# Changing a nanobody against a cupin barrel protein

The target is a Cupin 2 conserved barrel domain protein from Pseudomonadota, possibly a single domain of it.

Target sequence: MALPHVAPGEITRLEPLGERLTDTVSTALFKAAQLEVVRLVLPRGHTMREHRVQCEITLQCMEGALDLTVDGRTQRMQAGDLVYLAAGQPHALAAVQDTSLLLTICLLPAA

Starting nanobody, numbered sequentially along the chain: QVQLQESGGGLVQPGGSLRLSCAASGTEKRPVFMGWYRQAPGKERELVASITTHGWAEYAESVEGRFTISRDNVKNTLYLQMNSLKPEDTAMYYCRDHDNESWGQGTQVTVSS

Predicted starting complex, target first:
Amino acid sequence: MALPHVAPGEITRLEPLGERLTDTVSTALFKAAQLEVVRLVLPRGHTMREHRVQCEITLQCMEGALDLTVDGRTQRMQAGDLVYLAAGQPHALAAVQDTSLLLTICLLPAA
Amino acid sequence: QVQLQESGGGLVQPGGSLRLSCAASGTEKRPVFMGWYRQAPGKERELVASITTHGWAEYAESVEGRFTISRDNVKNTLYLQMNSLKPEDTAMYYCRDHDNESWGQGTQVTVSS
């Protein structure tokens, strides 16, 4: 069963959620053969524990603010900030405000 | 059509542990986002934790450090390990497939002496 996602060539407008953020869940916008794009929604106080994935990723803060911990060092991200994380790089997130992020994941086919 | 089957609820003493399971069937592609929700009597259904196929797990502040969400992408099964349970955790727990907007029927967790 295929998931209902944004089709190739279809424009999806991604605006800050504002007051709707706490009533919105994180969802995939699409998953293709080599790319997956997700809108992550982290209300204030929500966290993503430290983990690692074997995919290169980017995180773009669309609204709000979060603390990003990479290799034991914590830095604040705000709206407009973008970070690249290499495959296998451990990272953790903690939302300090109601925050939404655009997560892009590079999917590599198995060798 | 995705079908979700929850299990693992029950009665447990404060400080105890339970492990919830949710088997997903009826799809050839794995859902990207799945989550556990709970609804206590007289309250709105709230997110407890969610997780992607890649292991990004989100937790509500009220359960951080006590609950752990996980999934088996091969079996297409979602889990919630609940430790250090409190009476406030008493609720019907629902599995949700965010991508197909599908819900399970729920499993009751009751924490009392």

Every structure and binding outcome described here comes from computation, not measurement.

## Step 1: A57P

What does A57P do in the binder's CDR2 loop? The design ranks lower than the start. Proline restricts the backbone and removes an amide hydrogen, but neither design has a reliable modelled position on the target, so no contact explains the loss.

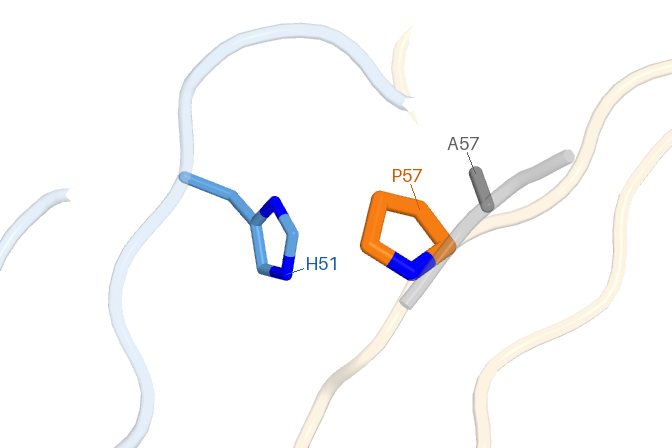
Close-up of A57P near target His51, with the old side chain in gray, the new one in orange and target residues in blue. Dashes in these pictures mark polar contacts in a single prediction; a bond that most other predictions lack is treated as absent in the text.

## Step 2: E28V/E58K

How does the binder fare with E28V/E58K, in CDR1 and CDR2? The predicted effect is negative. One acid becomes hydrophobic and the other reverses its charge. The binding arrangement stays uncertain, and the changes cannot be judged separately.

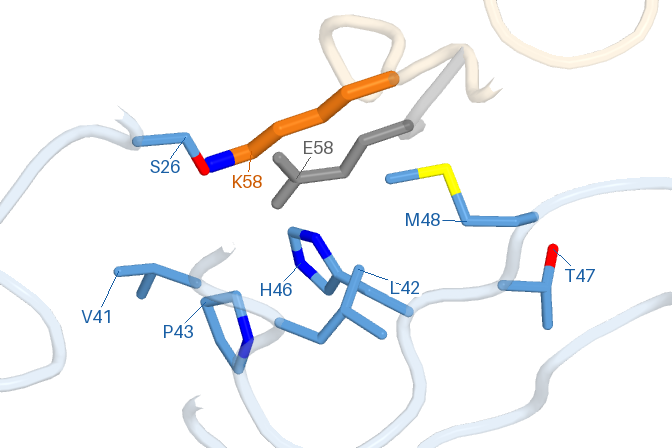
E58K beside target Leu42, His46, Thr47 and Met48.

## Step 3: T27N

Does T27N in CDR1 make a difference? It is predicted to be neutral. One small polar side chain replaces another, the binder still has no clear placement, and the start remains the running best.

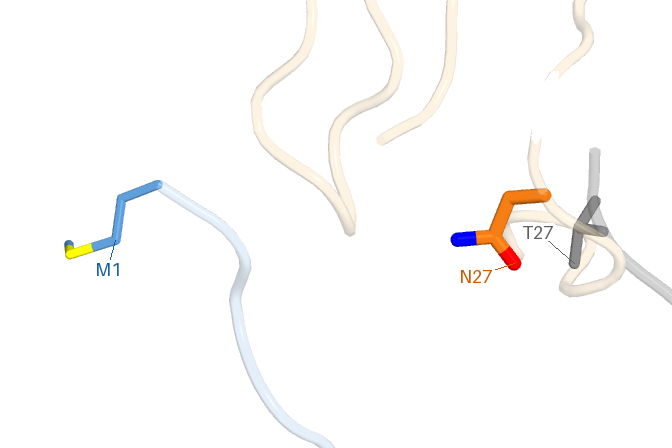
T27N shown with target Met1.

## Step 4: H98T

What follows from H98T in CDR3? The result is a predicted loss. A short, branched side chain replaces the imidazole ring, but without a dependable complex the cause is unknown.

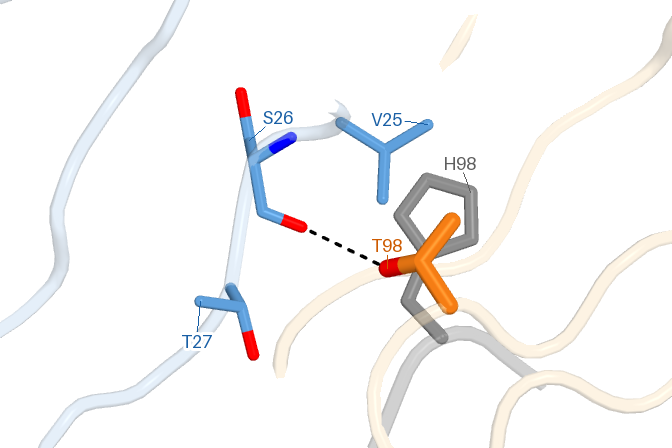
H98T next to target Val25, Ser26 and Thr27.

## Step 5: A57F

What happens when A57F puts an aromatic ring in CDR2? The design ranks about level with the running best and is not kept. Binder position 57 seems to tolerate bulk better than proline, though the docking remains unresolved.

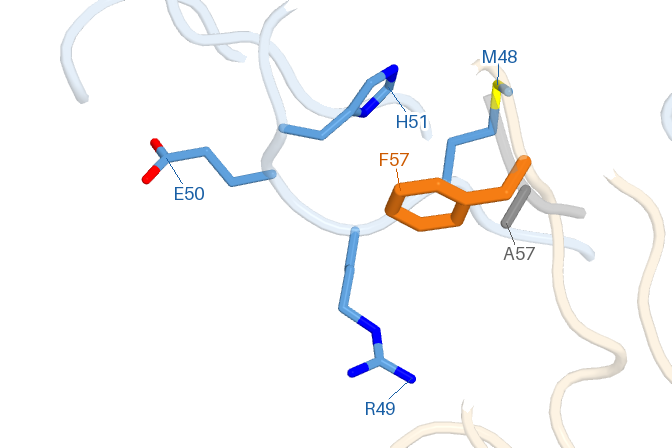
A57F with target Met48, Arg49, Glu50 and His51.

## Step 6: T27R/D99T

How does T27R/D99T, in CDR1 and CDR3, compare? The pair is predicted to be deleterious. Both changes make the binder more positive, but no trustworthy interface emerges to show whether charge is responsible.

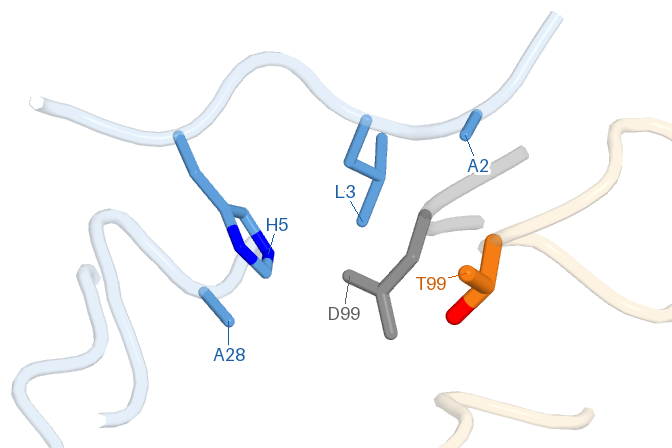
D99T among target Ala2, Leu3, His5 and Ala28.

## Step 7: F33L

What is the effect of F33L in CDR1? It ranks lower. Leucine keeps the position hydrophobic while dropping the ring, and the binder's placement is still too uncertain to interpret.

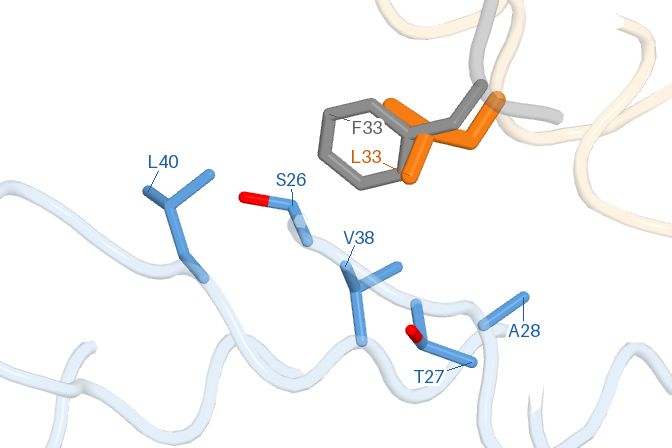
F33L near target Ser26, Thr27, Val38 and Leu40.

## Step 8: G55A/R96G

Where does G55A/R96G leave the design? The predicted effect is negative, so the start is still the running best. CDR2 loses a flexible glycine, while CDR3 gains one at the cost of a long, charged side chain. There are no reliable contacts to tell which matters.

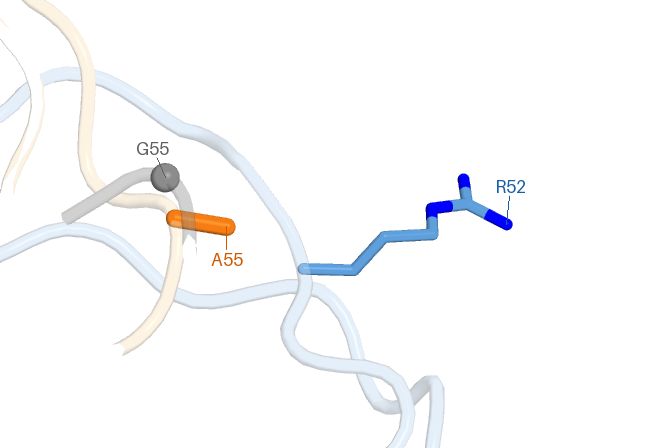
G55A shown with target Arg52.

## Step 9: F33V

What does F33V do in CDR1? It brings a large predicted gain and becomes the running best. For the first time the model places the binder with confidence, with its Val33 resting against target Ser26 and Thr27.

Since leucine ranks below phenylalanine here, simply removing the ring is not enough. A plausible inference is that this stretch of target strand suits a short side chain that branches close to the backbone, while longer ones obstruct the approach.

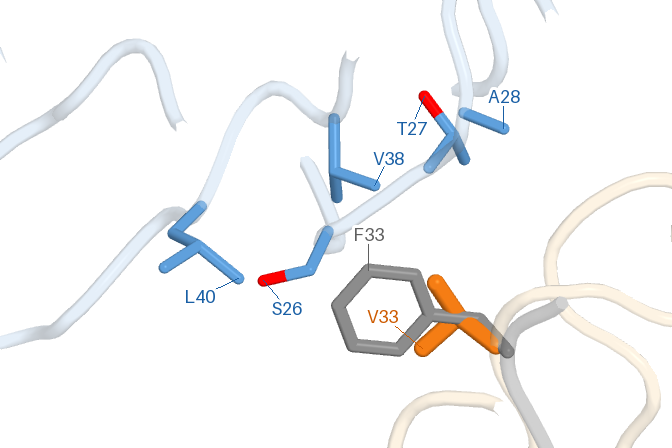
F33V near target Ser26, Thr27, Val38 and Leu40.

## Step 10: G55L/E101F

What comes of adding hydrophobic bulk to CDR2 and CDR3 with G55L/E101F? The design ranks far lower, and its placement becomes uncertain again.

In the running best, binder Gly55 hydrogen-bonds through its backbone to target His51, while binder Glu101 only grazes target Ala2 and Val25. Leucine may disturb a backbone shape that glycine allows, but the phenylalanine could also be responsible.

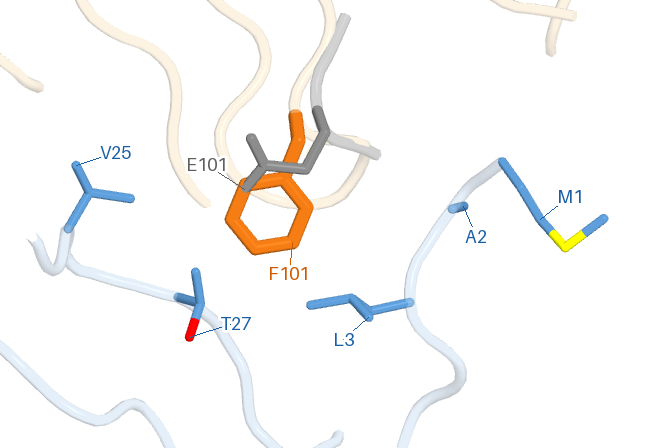
E101F with target Ala2, Leu3, Val25 and Thr27.

## Step 11: E58Y/Y59N

How do the neighbouring CDR2 changes E58Y/Y59N fare? They are predicted to weaken binding.

Binder Glu58 lies against target Leu42 and Met48 and hydrogen-bonds to His46. Tyrosine packs against target Leu42, His46 and Thr47, without that bond. Binder Asn59 keeps the backbone pairing with target Thr47 but loses the contact Tyr59 makes with target Arg49. Hydrogen bonds to that arginine from the binder's framework, through Thr68 and the Phe67 backbone, also disappear. The tyrosine at 59 may help hold the arginine in place, though neither change is tested alone.

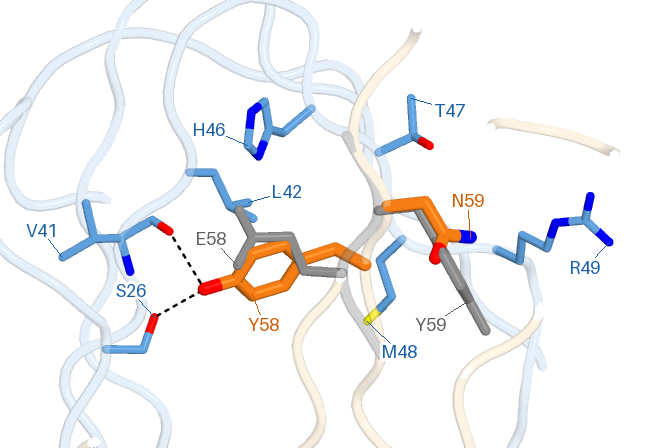
E58Y/Y59N beside target Leu42, His46, Thr47, Met48 and Arg49.

## Step 12: T52H/H54V

What results from T52H/H54V in CDR2? There is a large predicted loss, and the complex is no longer well defined.

Before the changes, binder Thr52 lightly brushes target Leu40. Binder His54 leans on target Leu107 and makes a backbone hydrogen bond to target His51. A ring at 52 may crowd the interface, or valine at 54 may be too short to replace histidine's packing.

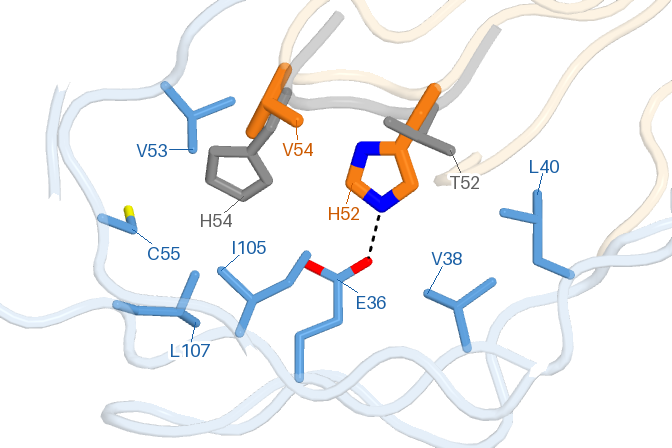
T52H/H54V with target Glu36, Leu40, Val53 and Leu107.

## Step 13: W56F/E58I

What does W56F/E58I do to CDR2? The pair is predicted to strengthen binding greatly, and both changes join F33V in the running best.

Like the tryptophan, binder Phe56 nestles among target Met48, His51, Val53, Ile57 and Leu103, but it trades contact with His91 for Ile105. Binder Ile58 gives up glutamate's hydrogen bond to target His46 and its contact with Met48, and sits against Leu40 and Leu42. The backbone bond from binder His54 to target His51 is also lost.

A gain despite lost hydrogen bonds suggests that hydrophobic fit matters more here. The smaller ring may sit more comfortably, and isoleucine avoids placing a charge beside leucine, but their shares of the gain are unknown.

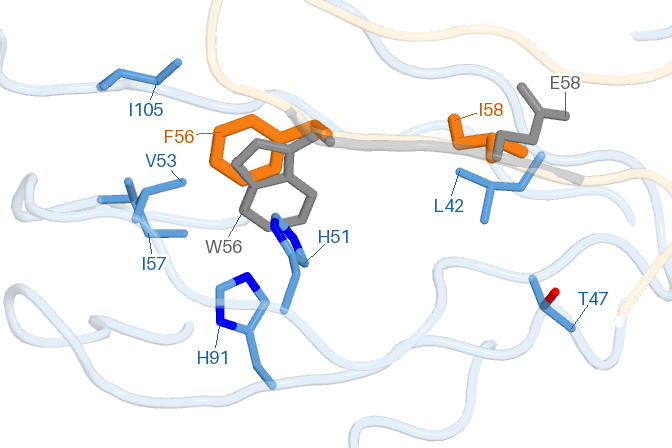
W56F/E58I among target Leu42, His51, Val53, Ile57, His91 and Ile105.

## Step 14: F56V/D99L

How does F56V/D99L, in CDR2 and CDR3, compare with the running best? It ranks far lower.

Of the cluster surrounding binder Phe56, valine reaches only target Met48. Binder Leu99 cannot make aspartate's hydrogen bond to the backbone of target Ala28, and merely skims target Ala2, Leu3 and His5. Binder Arg96 also comes away from target Val25. An underfilled pocket and a loosened CDR3 probably both contribute.

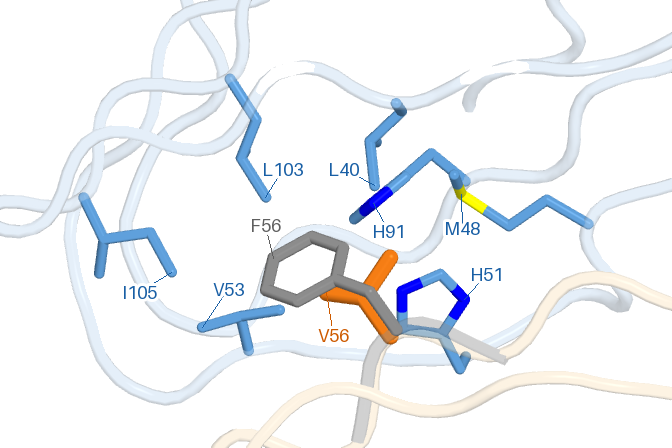
F56V with target Met48, His51, Val53, Leu103 and Ile105.

## Step 15: G55S/I58K

What happens when G55S/I58K makes CDR2 more polar? The predicted effect is strongly negative.

Binder Ser55, like glycine, has only slight contact with target His51. Binder Lys58 hydrogen-bonds to the backbone of target Val41 and lies along Leu42, His46 and Met48, but loses isoleucine's contact with Leu40.

The rest of the loop adjusts. Binder His54 leaves target Leu107 for Val53 and a hydrogen bond to Glu36, and binder Phe56 exchanges target Ile105 for His91. Binder Tyr59 loses its backbone pairing with target Thr47. The new polar contacts apparently fail to compensate, though either change could drive the rearrangement.

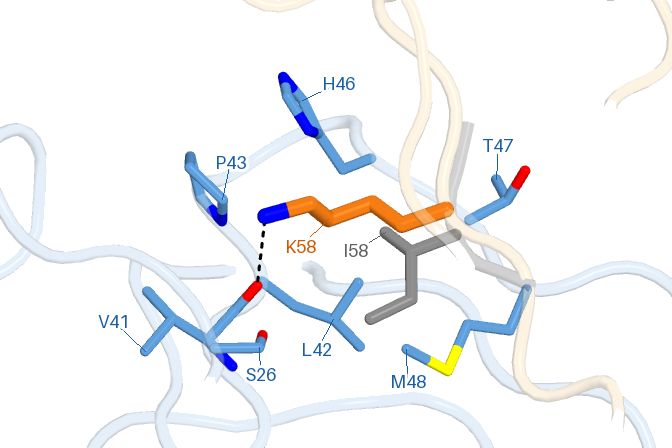
I58K beside target Val41, Leu42, His46 and Met48.

## Step 16: T53D

What is the effect of placing an acid in CDR2 with T53D? It is predicted to be beneficial and is carried into the running best.

Binder Thr53 hydrogen-bonds to target Glu36. Aspartate instead forms a salt bridge with target Lys31, while binder His54 takes up a hydrogen bond to Glu36. The new carboxylate sits close to that glutamate's like charge, so the salt bridge and replacement bond seem to outweigh some repulsion.

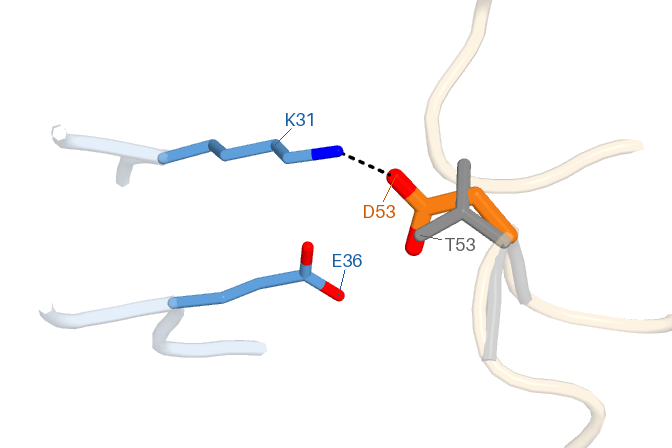
T53D with target Lys31 and Glu36.

## Step 17: A57I/R96L

Where does A57I/R96L, in CDR2 and CDR3, rank? It ranks lower than the running best.

Binder Ile57 only brushes target Thr47, Met48 and Arg49, as alanine does, so its bulk adds no real packing. Binder Leu96 scarcely reaches target Val25, against which the longer arginine rests. Binder Tyr37 gains contact with that valine, but binder Thr68 loses its hydrogen bond to target Arg49. Either loss could explain the result.

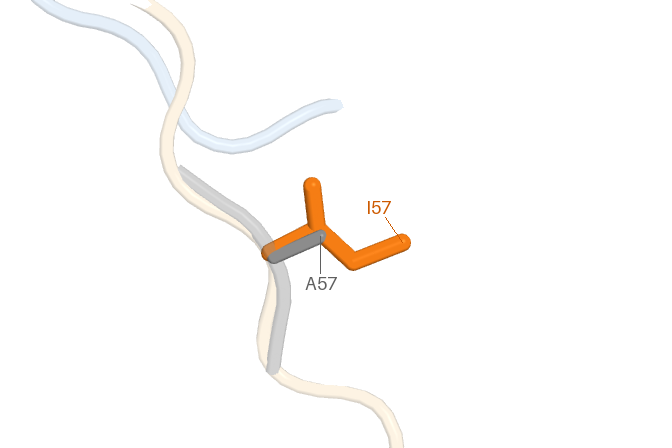
Close-up of A57I, with no target residue near enough to be drawn.

## Step 18: R30V/H98N

What does R30V/H98N, in CDR1 and CDR3, do? The pair is predicted to be neutral and is not kept.

Binder Val30 removes arginine's like charge from beside target Lys31 but makes no lasting contact itself. Binder Asn98 preserves histidine's packing against target Val25 and its hydrogen bond to the backbone of target Ser26. Binder Tyr37 again reaches that valine. Both changes may be minor, or their effects may cancel.

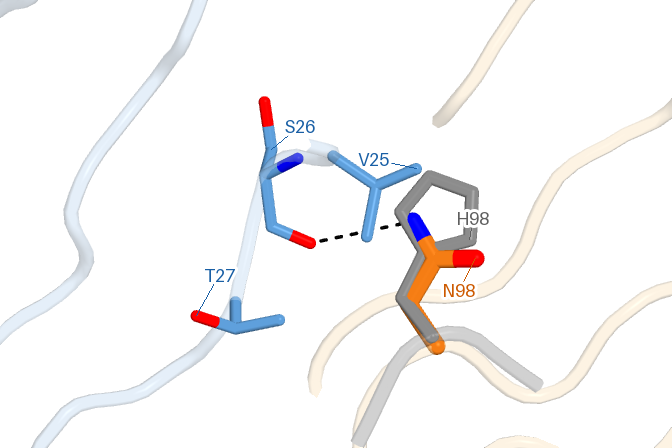
H98N next to target Val25, Ser26 and Thr27.

## Step 19: H98T

How does H98T in CDR3 fare on the present running best? It gives a predicted loss, as it does on the starting design.

Binder Thr98 keeps the contact with target Val25 and the bond to the Ser26 backbone. Binder Tyr37 and Glu101 even gain packing against target Val25 and Leu3, respectively. The contacts therefore do not explain the loss. Threonine's branching next to the backbone, which histidine and asparagine lack, may suit this loop poorly.

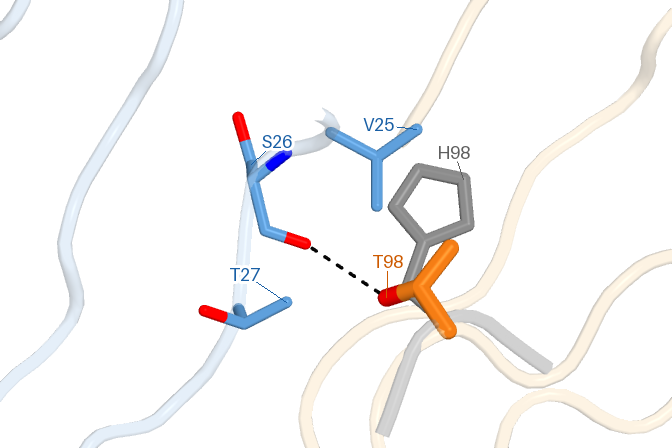
H98T next to target Val25, Ser26 and Thr27.

## The resulting design

The best design overall carries F33V/T53D/W56F/E58I. It ranks far higher than the start and has a confidently modelled interface.

Final sequence: QVQLQESGGGLVQPGGSLRLSCAASGTEKRPVVMGWYRQAPGKERELVASITDHGFAIYAESVEGRFTISRDNVKNTLYLQMNSLKPEDTAMYYCRDHDNESWGQGTQVTVSS

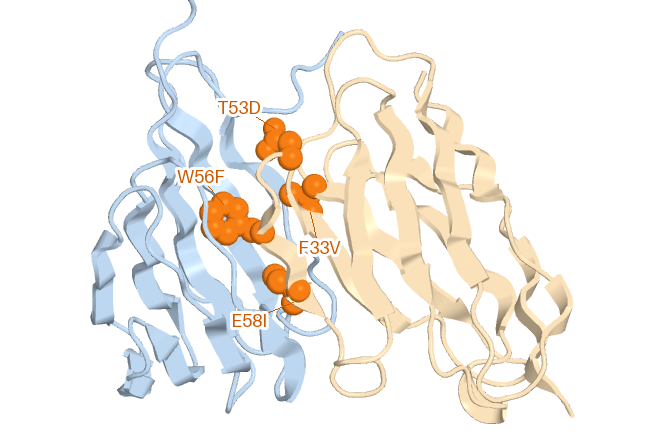
The whole final complex, with the target in pale blue, the binder in pale orange and side chains that differ from the start as orange spheres.

## What this target wants from a binder

The predictions favor a compact valine at binder position 33, against target Ser26 and Thr27, over leucine or phenylalanine. In CDR2 they favor the combination of phenylalanine at 56, filling the largely hydrophobic pocket around target Met48, Val53, Ile57, Leu103 and Ile105, and isoleucine at 58, against target Leu40 and Leu42.

Polar contacts surround this core. Aspartate is favored at binder position 53, opposite target Lys31, with binder His54 bonding to target Glu36. Binder Tyr59 and framework residues Glu64, Phe67 and Thr68 hold the target's Thr47 to Arg49 stretch. In CDR3, the long Arg96 and His98 cover target Val25, while His98 and Asp99 bond to the target backbone. Asparagine appears acceptable at 98.

The predictions disfavor proline at binder position 57 and threonine at 98, and bulk at 57 brings no gain. With less certainty, because these changes come in pairs, they also argue against replacing Gly55, shrinking Phe56, putting lysine at 58, or giving up Thr52, His54, Tyr59, Arg96 or Asp99.